Researcher: The target is a DNA-binding transcriptional regulator of the MarR family, or possibly one domain of it, with this sequence: MTSTARSLDATELGAYFALIEASSLLRHAVEQQLGEVAGLSYVQFQLLATLGDAPGGSRRMTDLADGVVYSRSGLTYQAQTLERRGLVTRAPAPDDERSVTVSITDEGRAVLADVLPGHVGVVDDLLLAPLTRQDVETLAEILTRARDHMRRTPPRSAARRRRRAAGPGATT

The starting design is a 67-residue minibinder: SLEGMSKEELIKEAEKQIDILKKNFPDVSEEIIDDLYAMLEFLKESDSPDVKEFLRRLIKLVAYLKQ

The two are predicted to dock like this:
Amino acid sequence: MTSTARSLDATELGAYFALIEASSLLRHAVEQQLGEVAGLSYVQFQLLATLGDAPGGSRRMTDLADGVVYSRSGLTYQAQTLERRGLVTRAPAPDDERSVTVSITDEGRAVLADVLPGHVGVVDDLLLAPLTRQDVETLAEILTRARDHMRRTPPRSAARRRRRAAGPGATT
Amino acid sequence: SLEGMSKEELIKEAEKQIDILKKNFPDVSEEIIDDLYAMLEFLKESDSPDVKEFLRRLIKLVAYLKQ
Repeated sequence: MTSTARSLDATELGAYFALIEASSLLRHAVEQQLGEVAGLSYVQFQLLATLGDAPGGSRRMTDLADGVVYSRSGLTYQAQTLERRGLVTRAPAPDDERSVTVSITDEGRAVLADVLPGHVGVVDDLLLAPLTRQDVETLAEILTRARDHMRRTPPRSAARRRRRAAGPGATT
Repeated sequence: SLEGMSKEELIKEAEKQIDILKKNFPDVSEEIIDDLYAMLEFLKESDSPDVKEFLRRLIKLVAYLKQ
């Protein structure tokens, strides 16, 4: 009988599950800290942090969506929510009024500065504290390699979203 | 206890517990819920001899998130 799926051995399954379990535990704790300190969701924090690192504090909405974490409609909703709080502004792009540019405000930077020490504390306490310097370097290297491969090979859920955006008549 | 359950029993238990988490614990983000369901779906199709251990770990993770 020809198998349609490869079986993972104990080591492979252990690595896969450890990654997901650790990310879920870390994300839950991070989300609690962001909510308590600033009333931010994780997605809103990622938006602010990305904009804070961007040249001029600004990015096009389409460039923000390329991060593979959020749907474009979900990202628009979160940017609107941040705009209502005064943490970002949205405007037509200077060279294309149909494109939207998102910019962090001074208040957005202040909120980001307020949450960052606690955010670092959560990451340190939960992820980094049990790791040696060499462990951290190895972790960064192997996860970067896997992430880069994933970005070249989009997951099935992303492929399905692209197919839906192309319309009902798309052929499989 | 989870140690005496079959694979099929563990799948049903995990599905039930993730569903309870989703419905009753709004502090747990939808992204985490989606990841938990994805882990369950992967384990349902796995032929690994370790699948029952990982189903038990998934159920324990869900229990932790209910705190």

How does it sit?

Modeller: The structures and binding effects here are all inferred by computation, and none is observed. The binder lays its second and third helices against a largely helical stretch of the target. At one end, binder F42 touches target L8 and Y16, while binder F54 covers target L13, G14 and F17. Binder M39 and L43 also meet that F17, with M39 reaching target I20.

Further along, binder R57 forms a salt bridge with target E21, and binder L61, Y64 and L65 line target E21, L25 and H28. At the far end, binder I32 rests on target R27 and H28, binder E31 pairs with target R27, and binder S29 hydrogen-bonds to the target's own E31.

Researcher: We begin with L to F at position 43, where the helix 2 leucine touches target F17. Is binding up, down or flat?

Modeller: Down, by prediction. The binder can no longer be placed reliably. A rigid ring may be too bulky beside target F17, which binder M39 and F54 already flank. The starting design remains the incumbent, our best so far.

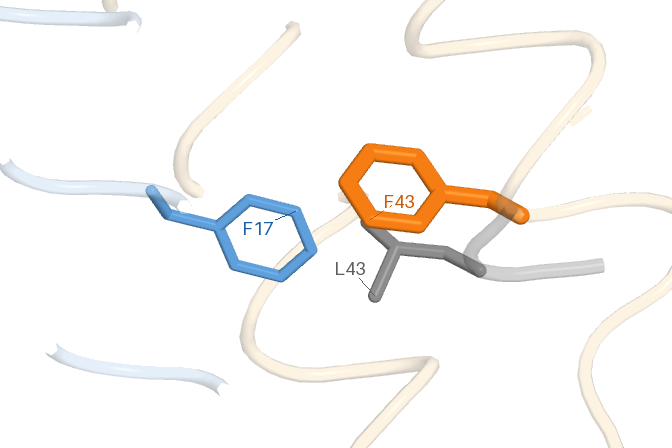
L to F at position 43 beside target F17, with the old side chain gray, the new one orange and target residues blue. Only one of the repeated predictions is pictured each time, with dashes for its possible hydrogen bonds; only those that persist from model to model count as bonds in the text.

Researcher: Should we take I to V at position 32? The helix 2 isoleucine lies against target R27 and H28.

Modeller: Yes; it seems to boost predicted binding, and V32 enters the incumbent. The valine keeps contact with target R27. It is still hydrophobic and branched but one carbon smaller, so it may fit more easily, though the contacts alone don't explain the gain.

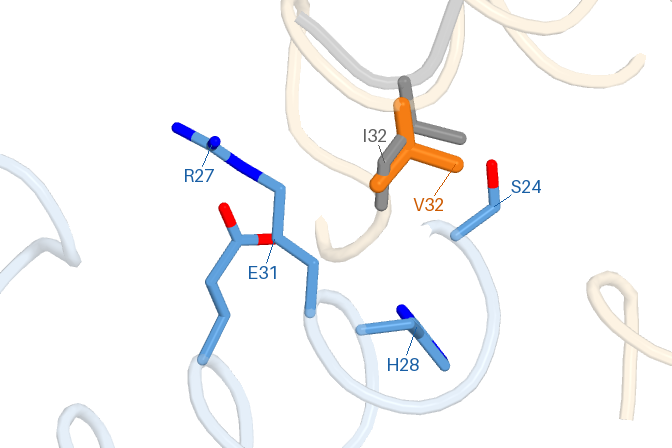
I to V at position 32, with target S24, R27, H28 and E31.

Researcher: This round pairs L to Y at position 43, by target F17, with L to F at position 65, on helix 3 by target H28. Which way does binding move?

Modeller: Downward: predicted binding deteriorates, the docking is uncertain, and neither is kept. Tyrosine could crowd position 43 as phenylalanine may have, but the pair can't tell us what either mutation does alone.

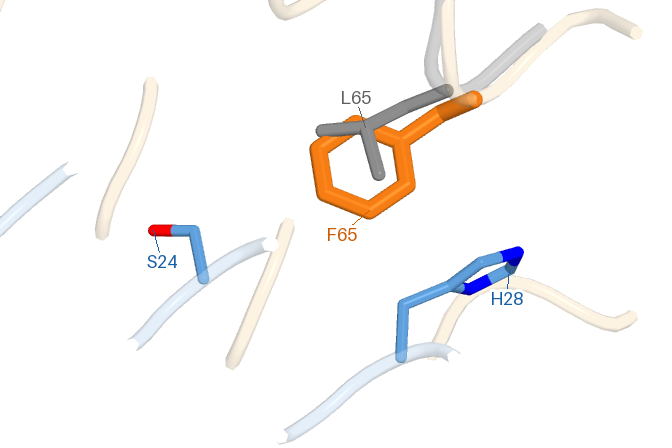
L to F at position 65, with target S24 and H28.

Researcher: What verdict would you give V to E at position 32, where the valine touches target R27?

Modeller: Unfavourable; modelled binding goes down, with no dependable placement, so V32 stays. Glutamate near arginine sounds attractive, but binder E31 already partners target R27, and target E31 is close. This spot probably suits a small nonpolar group better than another acid.

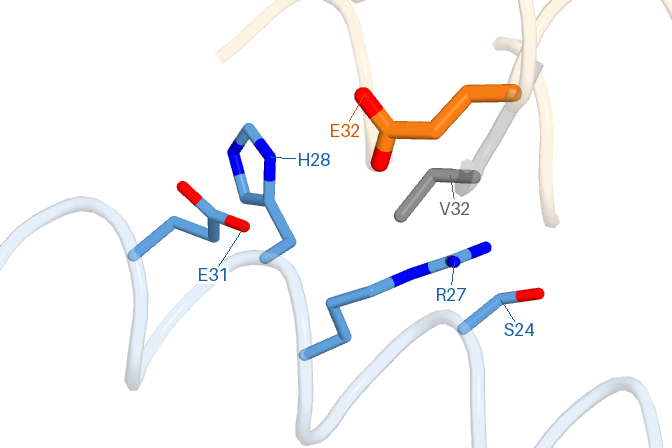
V to E at position 32, with target S24, R27, H28 and E31.

Researcher: Evaluate S to H at position 29 with D to L at position 50. The loop serine hydrogen-bonds to target E31, and the helix 3 aspartate grazes target A10.

Modeller: Predicted affinity decreases, and both are dropped. The complex is too uncertain to read contacts from. Losing the serine's hydrogen bond could matter, as could removing an acid near the start of a helix, where negative charge is often stabilising.

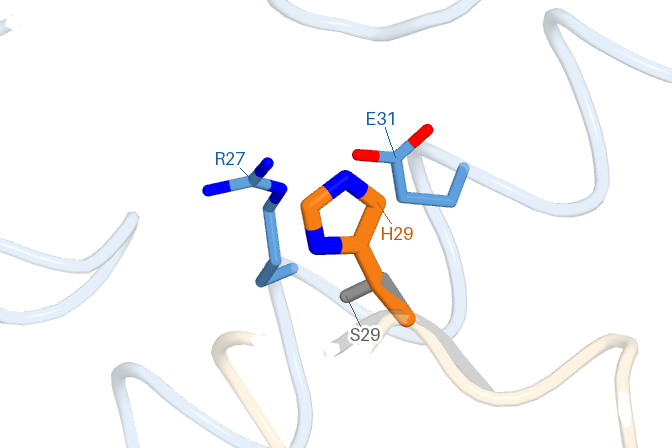
S to H at position 29, with target R27 and E31.

Researcher: How does F to L at position 42 change affinity? In the incumbent, this helix 2 ring touches target L8, L13, Y16 and F17.

Modeller: It probably lowers it, by prediction, and the binding arrangement becomes unclear. Leucine's shape may suit this hydrophobic patch poorly, though that doesn't establish a need for a ring. F42 stays.

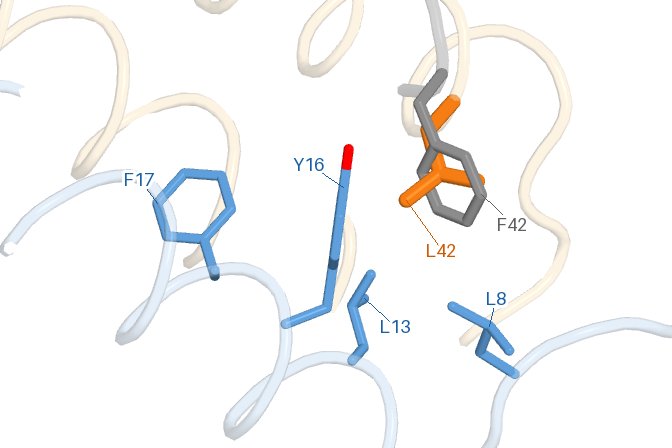
F to L at position 42, with target L8, L13, Y16 and F17.

Researcher: Take K to R at position 22, on helix 1, with no consistent target contact. Up, down or flat?

Modeller: Essentially flat in the prediction. The arginine also stays clear of the target, and it preserves the positive charge, so presumably little changes. The incumbent keeps K22.

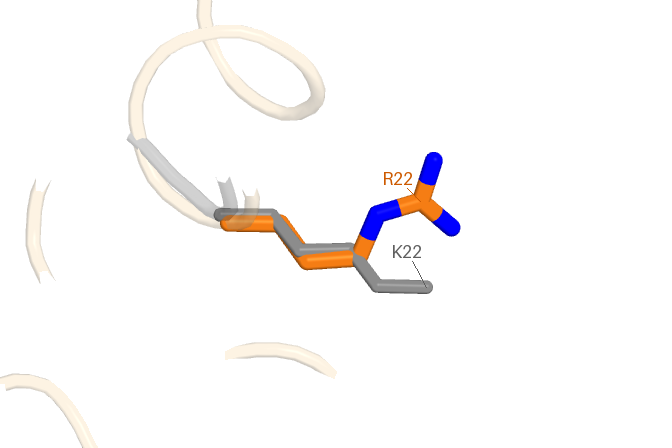
K to R at position 22, with no target residue near enough to draw.

Researcher: Should we adopt S to I at position 48 with D to E at position 50? The loop serine only brushes target L8 and L13, and the aspartate target A10.

Modeller: Yes; the pair seems to boost modelled binding, and both join the incumbent. I48 and E50 each rest against target A10. Elsewhere, binder V32 gains contact with target S24, and binder D35 with target I20. Larger side chains plausibly close a gap around the small alanine, but neither mutation can be credited separately.

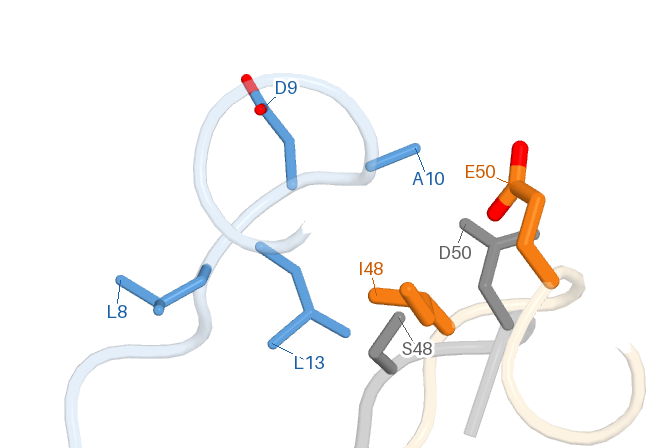
S to I at position 48 and D to E at position 50, with target L8, D9, A10 and L13.

Researcher: Which direction for S to R at position 29 with D to L at position 35? The serine bonds to target E31, and the helix 2 aspartate lies against target I20.

Modeller: Sharply downward in the prediction, with no trustworthy docking, so both are discarded. Arginine might complement target E31, and leucine target I20, but target R27 is also near position 29 and could repel it. Either mutation might be responsible.

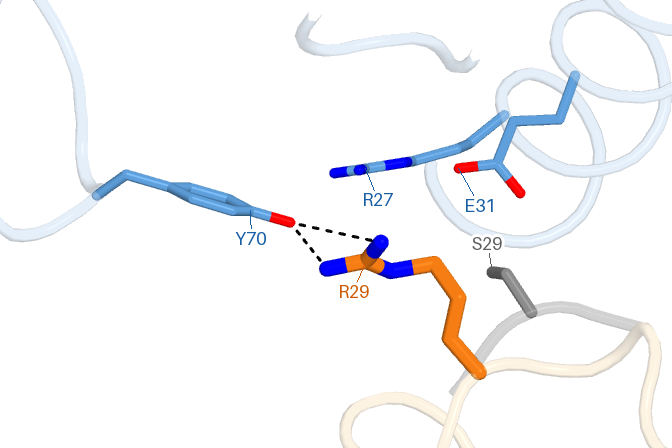
S to R at position 29, with target R27, E31 and Y70.

Researcher: Your verdict on R to V at position 57, the helix 3 residue salt-bridged to target E21?

Modeller: Very unfavourable; computed binding falls steeply, and the binder has no settled position. Valine has neither the reach nor the charge to pair with target E21, which may be left unpartnered within the interface. It is also a poorer helix former. R57 stays.

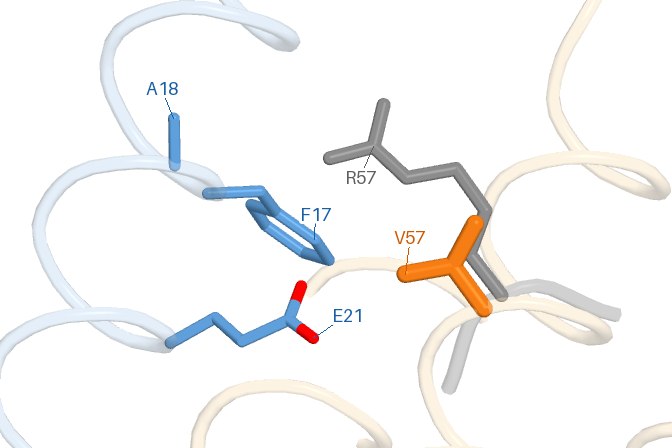
R to V at position 57, with target F17, A18 and E21.

Researcher: Evaluate L to Q at position 36, a helix 2 leucine without any lasting contact to the target.

Modeller: Predicted affinity increases, and Q36 is carried forward. The glutamine hydrogen-bonds to target S24, while binder V32 loses its contact with that serine. An amide can engage a hydroxyl as leucine cannot, which probably outweighs the lost packing.

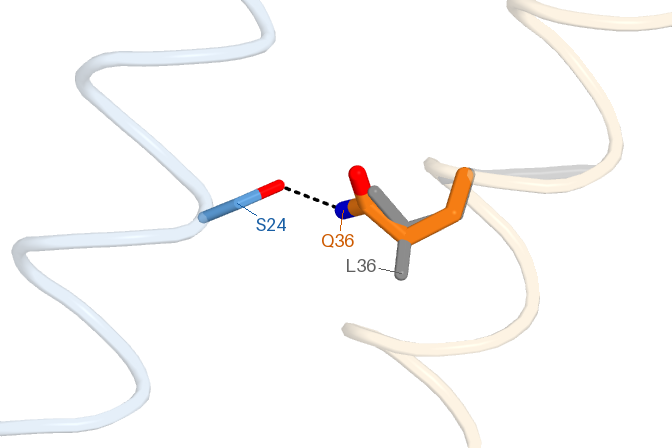
L to Q at position 36, with target S24.

Researcher: How does F to V at position 42 change affinity? The ring still spans target L8, L13, Y16 and F17.

Modeller: It probably leaves predicted affinity about unchanged, so the incumbent keeps F42. Valine retains only the contact with target F17. The contacts don't explain why it is tolerated when leucine was not, although the surrounding design has changed since then. The ring is apparently dispensable here.

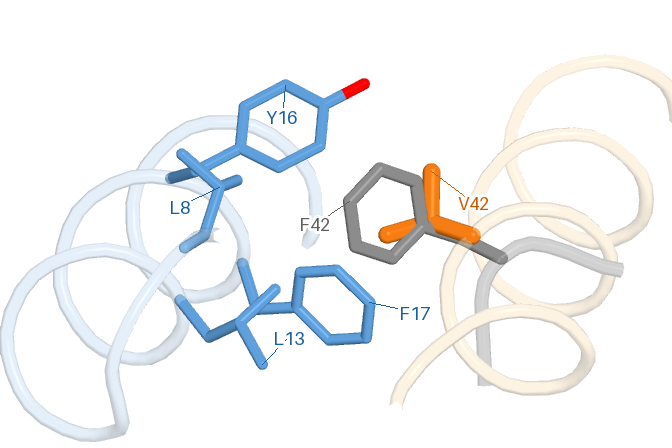
F to V at position 42, with target L8, L13, Y16 and F17.

Researcher: This round combines Q to E at position 36, bonded to target S24, with F to L at position 54, on helix 3 over target L13, G14 and F17. Up, down or flat?

Modeller: Far down, as modelled, and no reliable complex emerges. The pair adds a charge at one site and shrinks a hydrophobic side chain at another, so the cost can't be apportioned from this round. Neither is kept.

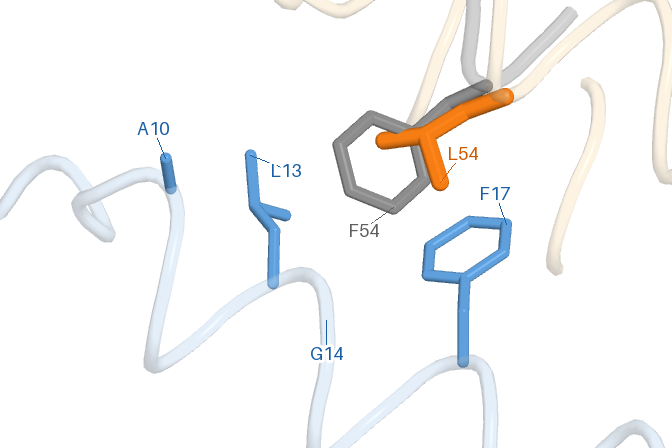
F to L at position 54, with target A10, L13, G14 and F17.

Researcher: Should we take K to E at position 22, the helix 1 lysine that sits away from the target?

Modeller: No; it seems to undermine predicted binding severely, leaving the docking unresolved. No target contact accounts for that. Since arginine was tolerated, the positive charge may help the binder's own fold or its overall charge balance.

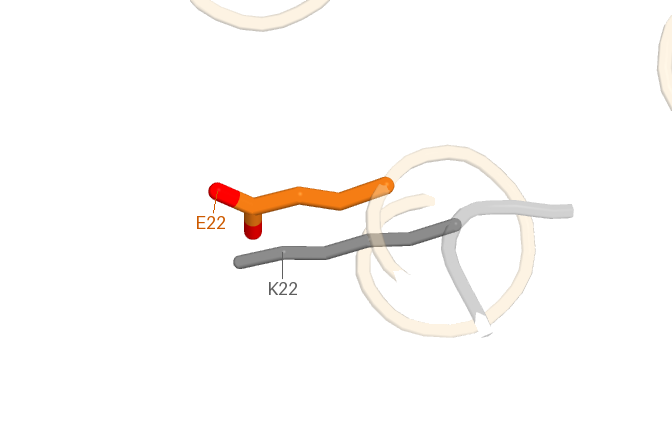
K to E at position 22, with no target residue close enough to show.

Researcher: Which direction for D to H at position 27? This loop aspartate just skims target H28 and Q32.

Modeller: No real change is predicted, and D27 stays. The histidine variant makes a backbone hydrogen bond to target Q32. Such a bond needn't depend on the side chain, which may be why the swap matters little.

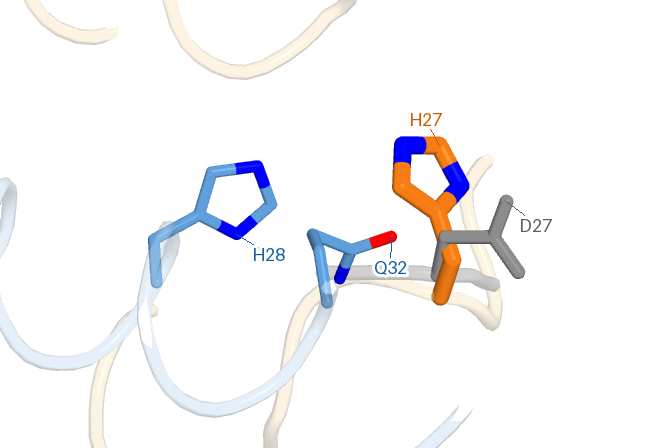
D to H at position 27, with target H28 and Q32.

Researcher: What verdict for F to L at position 54 by itself, replacing the ring on target L13, G14 and F17?

Modeller: Unfavourable; expected binding goes down, and F54 stays. Leucine holds on to target F17 but loses L13 and G14, and binder I48 comes away from target A10. Glycine has no side chain, so it probably leaves a hollow that a broad ring fills better.

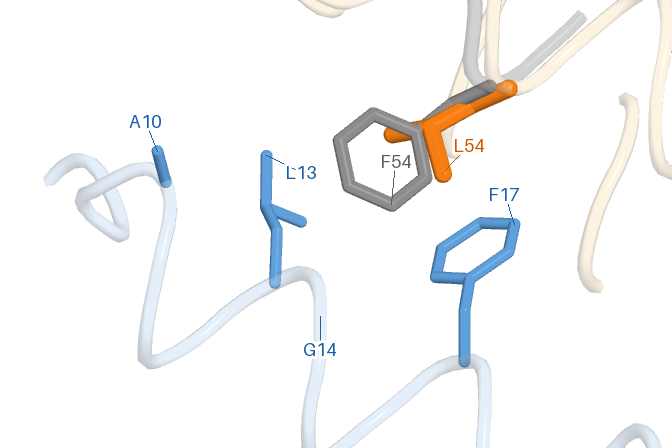
F to L at position 54, with target A10, L13, G14 and F17.

Researcher: Evaluate Q to E at position 36 alone, where the glutamine hydrogen-bonds to target S24.

Modeller: Predicted affinity decreases greatly, so Q36 stays. Glutamate still bonds to target S24, though binder V28 loses contact with target H28. With the shape nearly unchanged, charge is the likely problem: an acid is costly to shield from water, and target E21 lies one helical turn from S24.

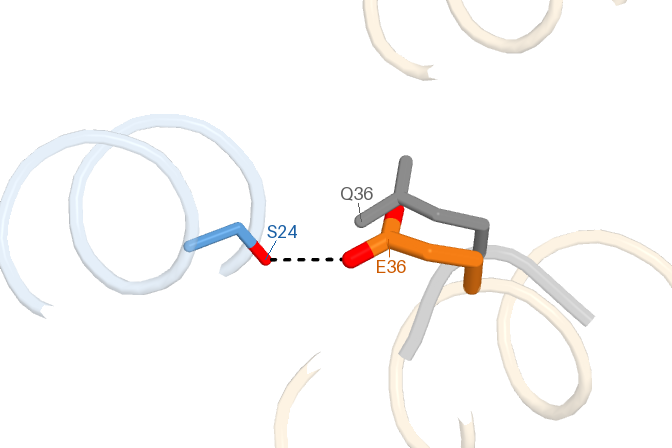
Q to E at position 36, with target S24.

Researcher: How does L to F at position 65 change affinity on its own? The leucine touches target H28.

Modeller: It probably raises it, by prediction, and F65 joins the incumbent. The ring extends across target S24, L25 and H28, and binder R57 now packs against target E21 as well as pairing with it. Wider coverage plausibly explains the gain. It also points to Y43 as the trouble in the earlier pair, though the background differs.

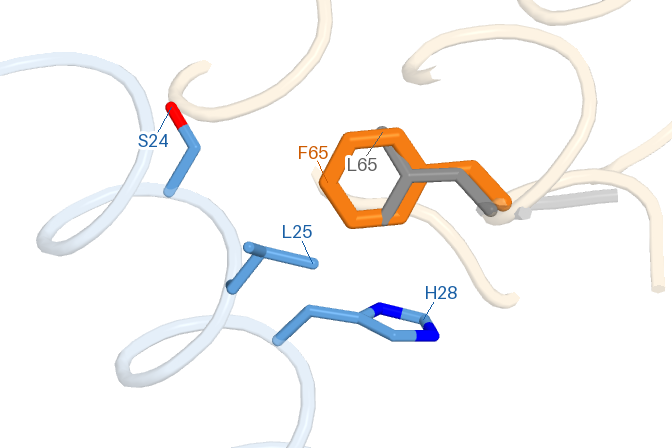
L to F at position 65, with target S24, L25 and H28.

Researcher: Which design comes out best overall?

Modeller: The one carrying V32, Q36, I48, E50 and F65. It is predicted to bind far better than the start, with a confidently modelled interface. Its sequence is: SLEGMSKEELIKEAEKQIDILKKNFPDVSEEVIDDQYAMLEFLKESDIPEVKEFLRRLIKLVAYFKQ

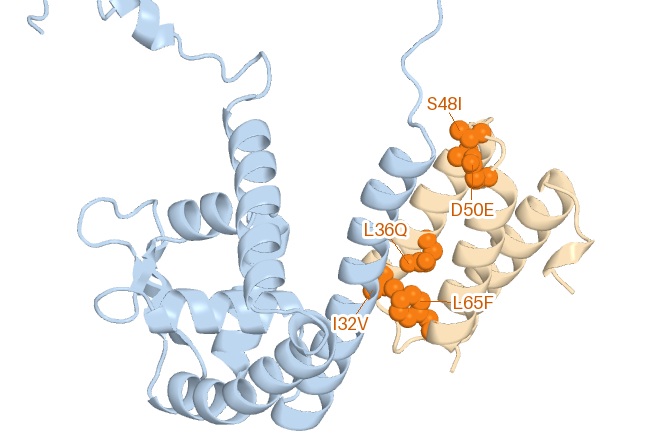
The whole final complex, with the target pale blue, the binder pale orange and side chains that differ from the start as orange spheres.

Researcher: So what does this target want from a binder?

Modeller: The predictions favour hydrophobic cover around target L13, G14 and F17, with a ring at binder position 54, leucine at 43, and M39 and F42 alongside, though valine is tolerated at 42. Binder I48 and E50 together extend the cover to target A10.

In the middle, they favour binder R57 opposite target E21 and a neutral amide at binder position 36 for target S24. Beyond that, they favour a ring at binder position 65 over target S24, L25 and H28, and a small hydrophobic residue at 32 against target R27. Binder S29 and D35 have polar partners in the final model, target E31 and S24, but were only ever changed in paired mutations.

On the binder, the predictions argue against acids at 22, 32 and 36, rings at 43, leucine at 42 or 54, and giving up the arginine at 57.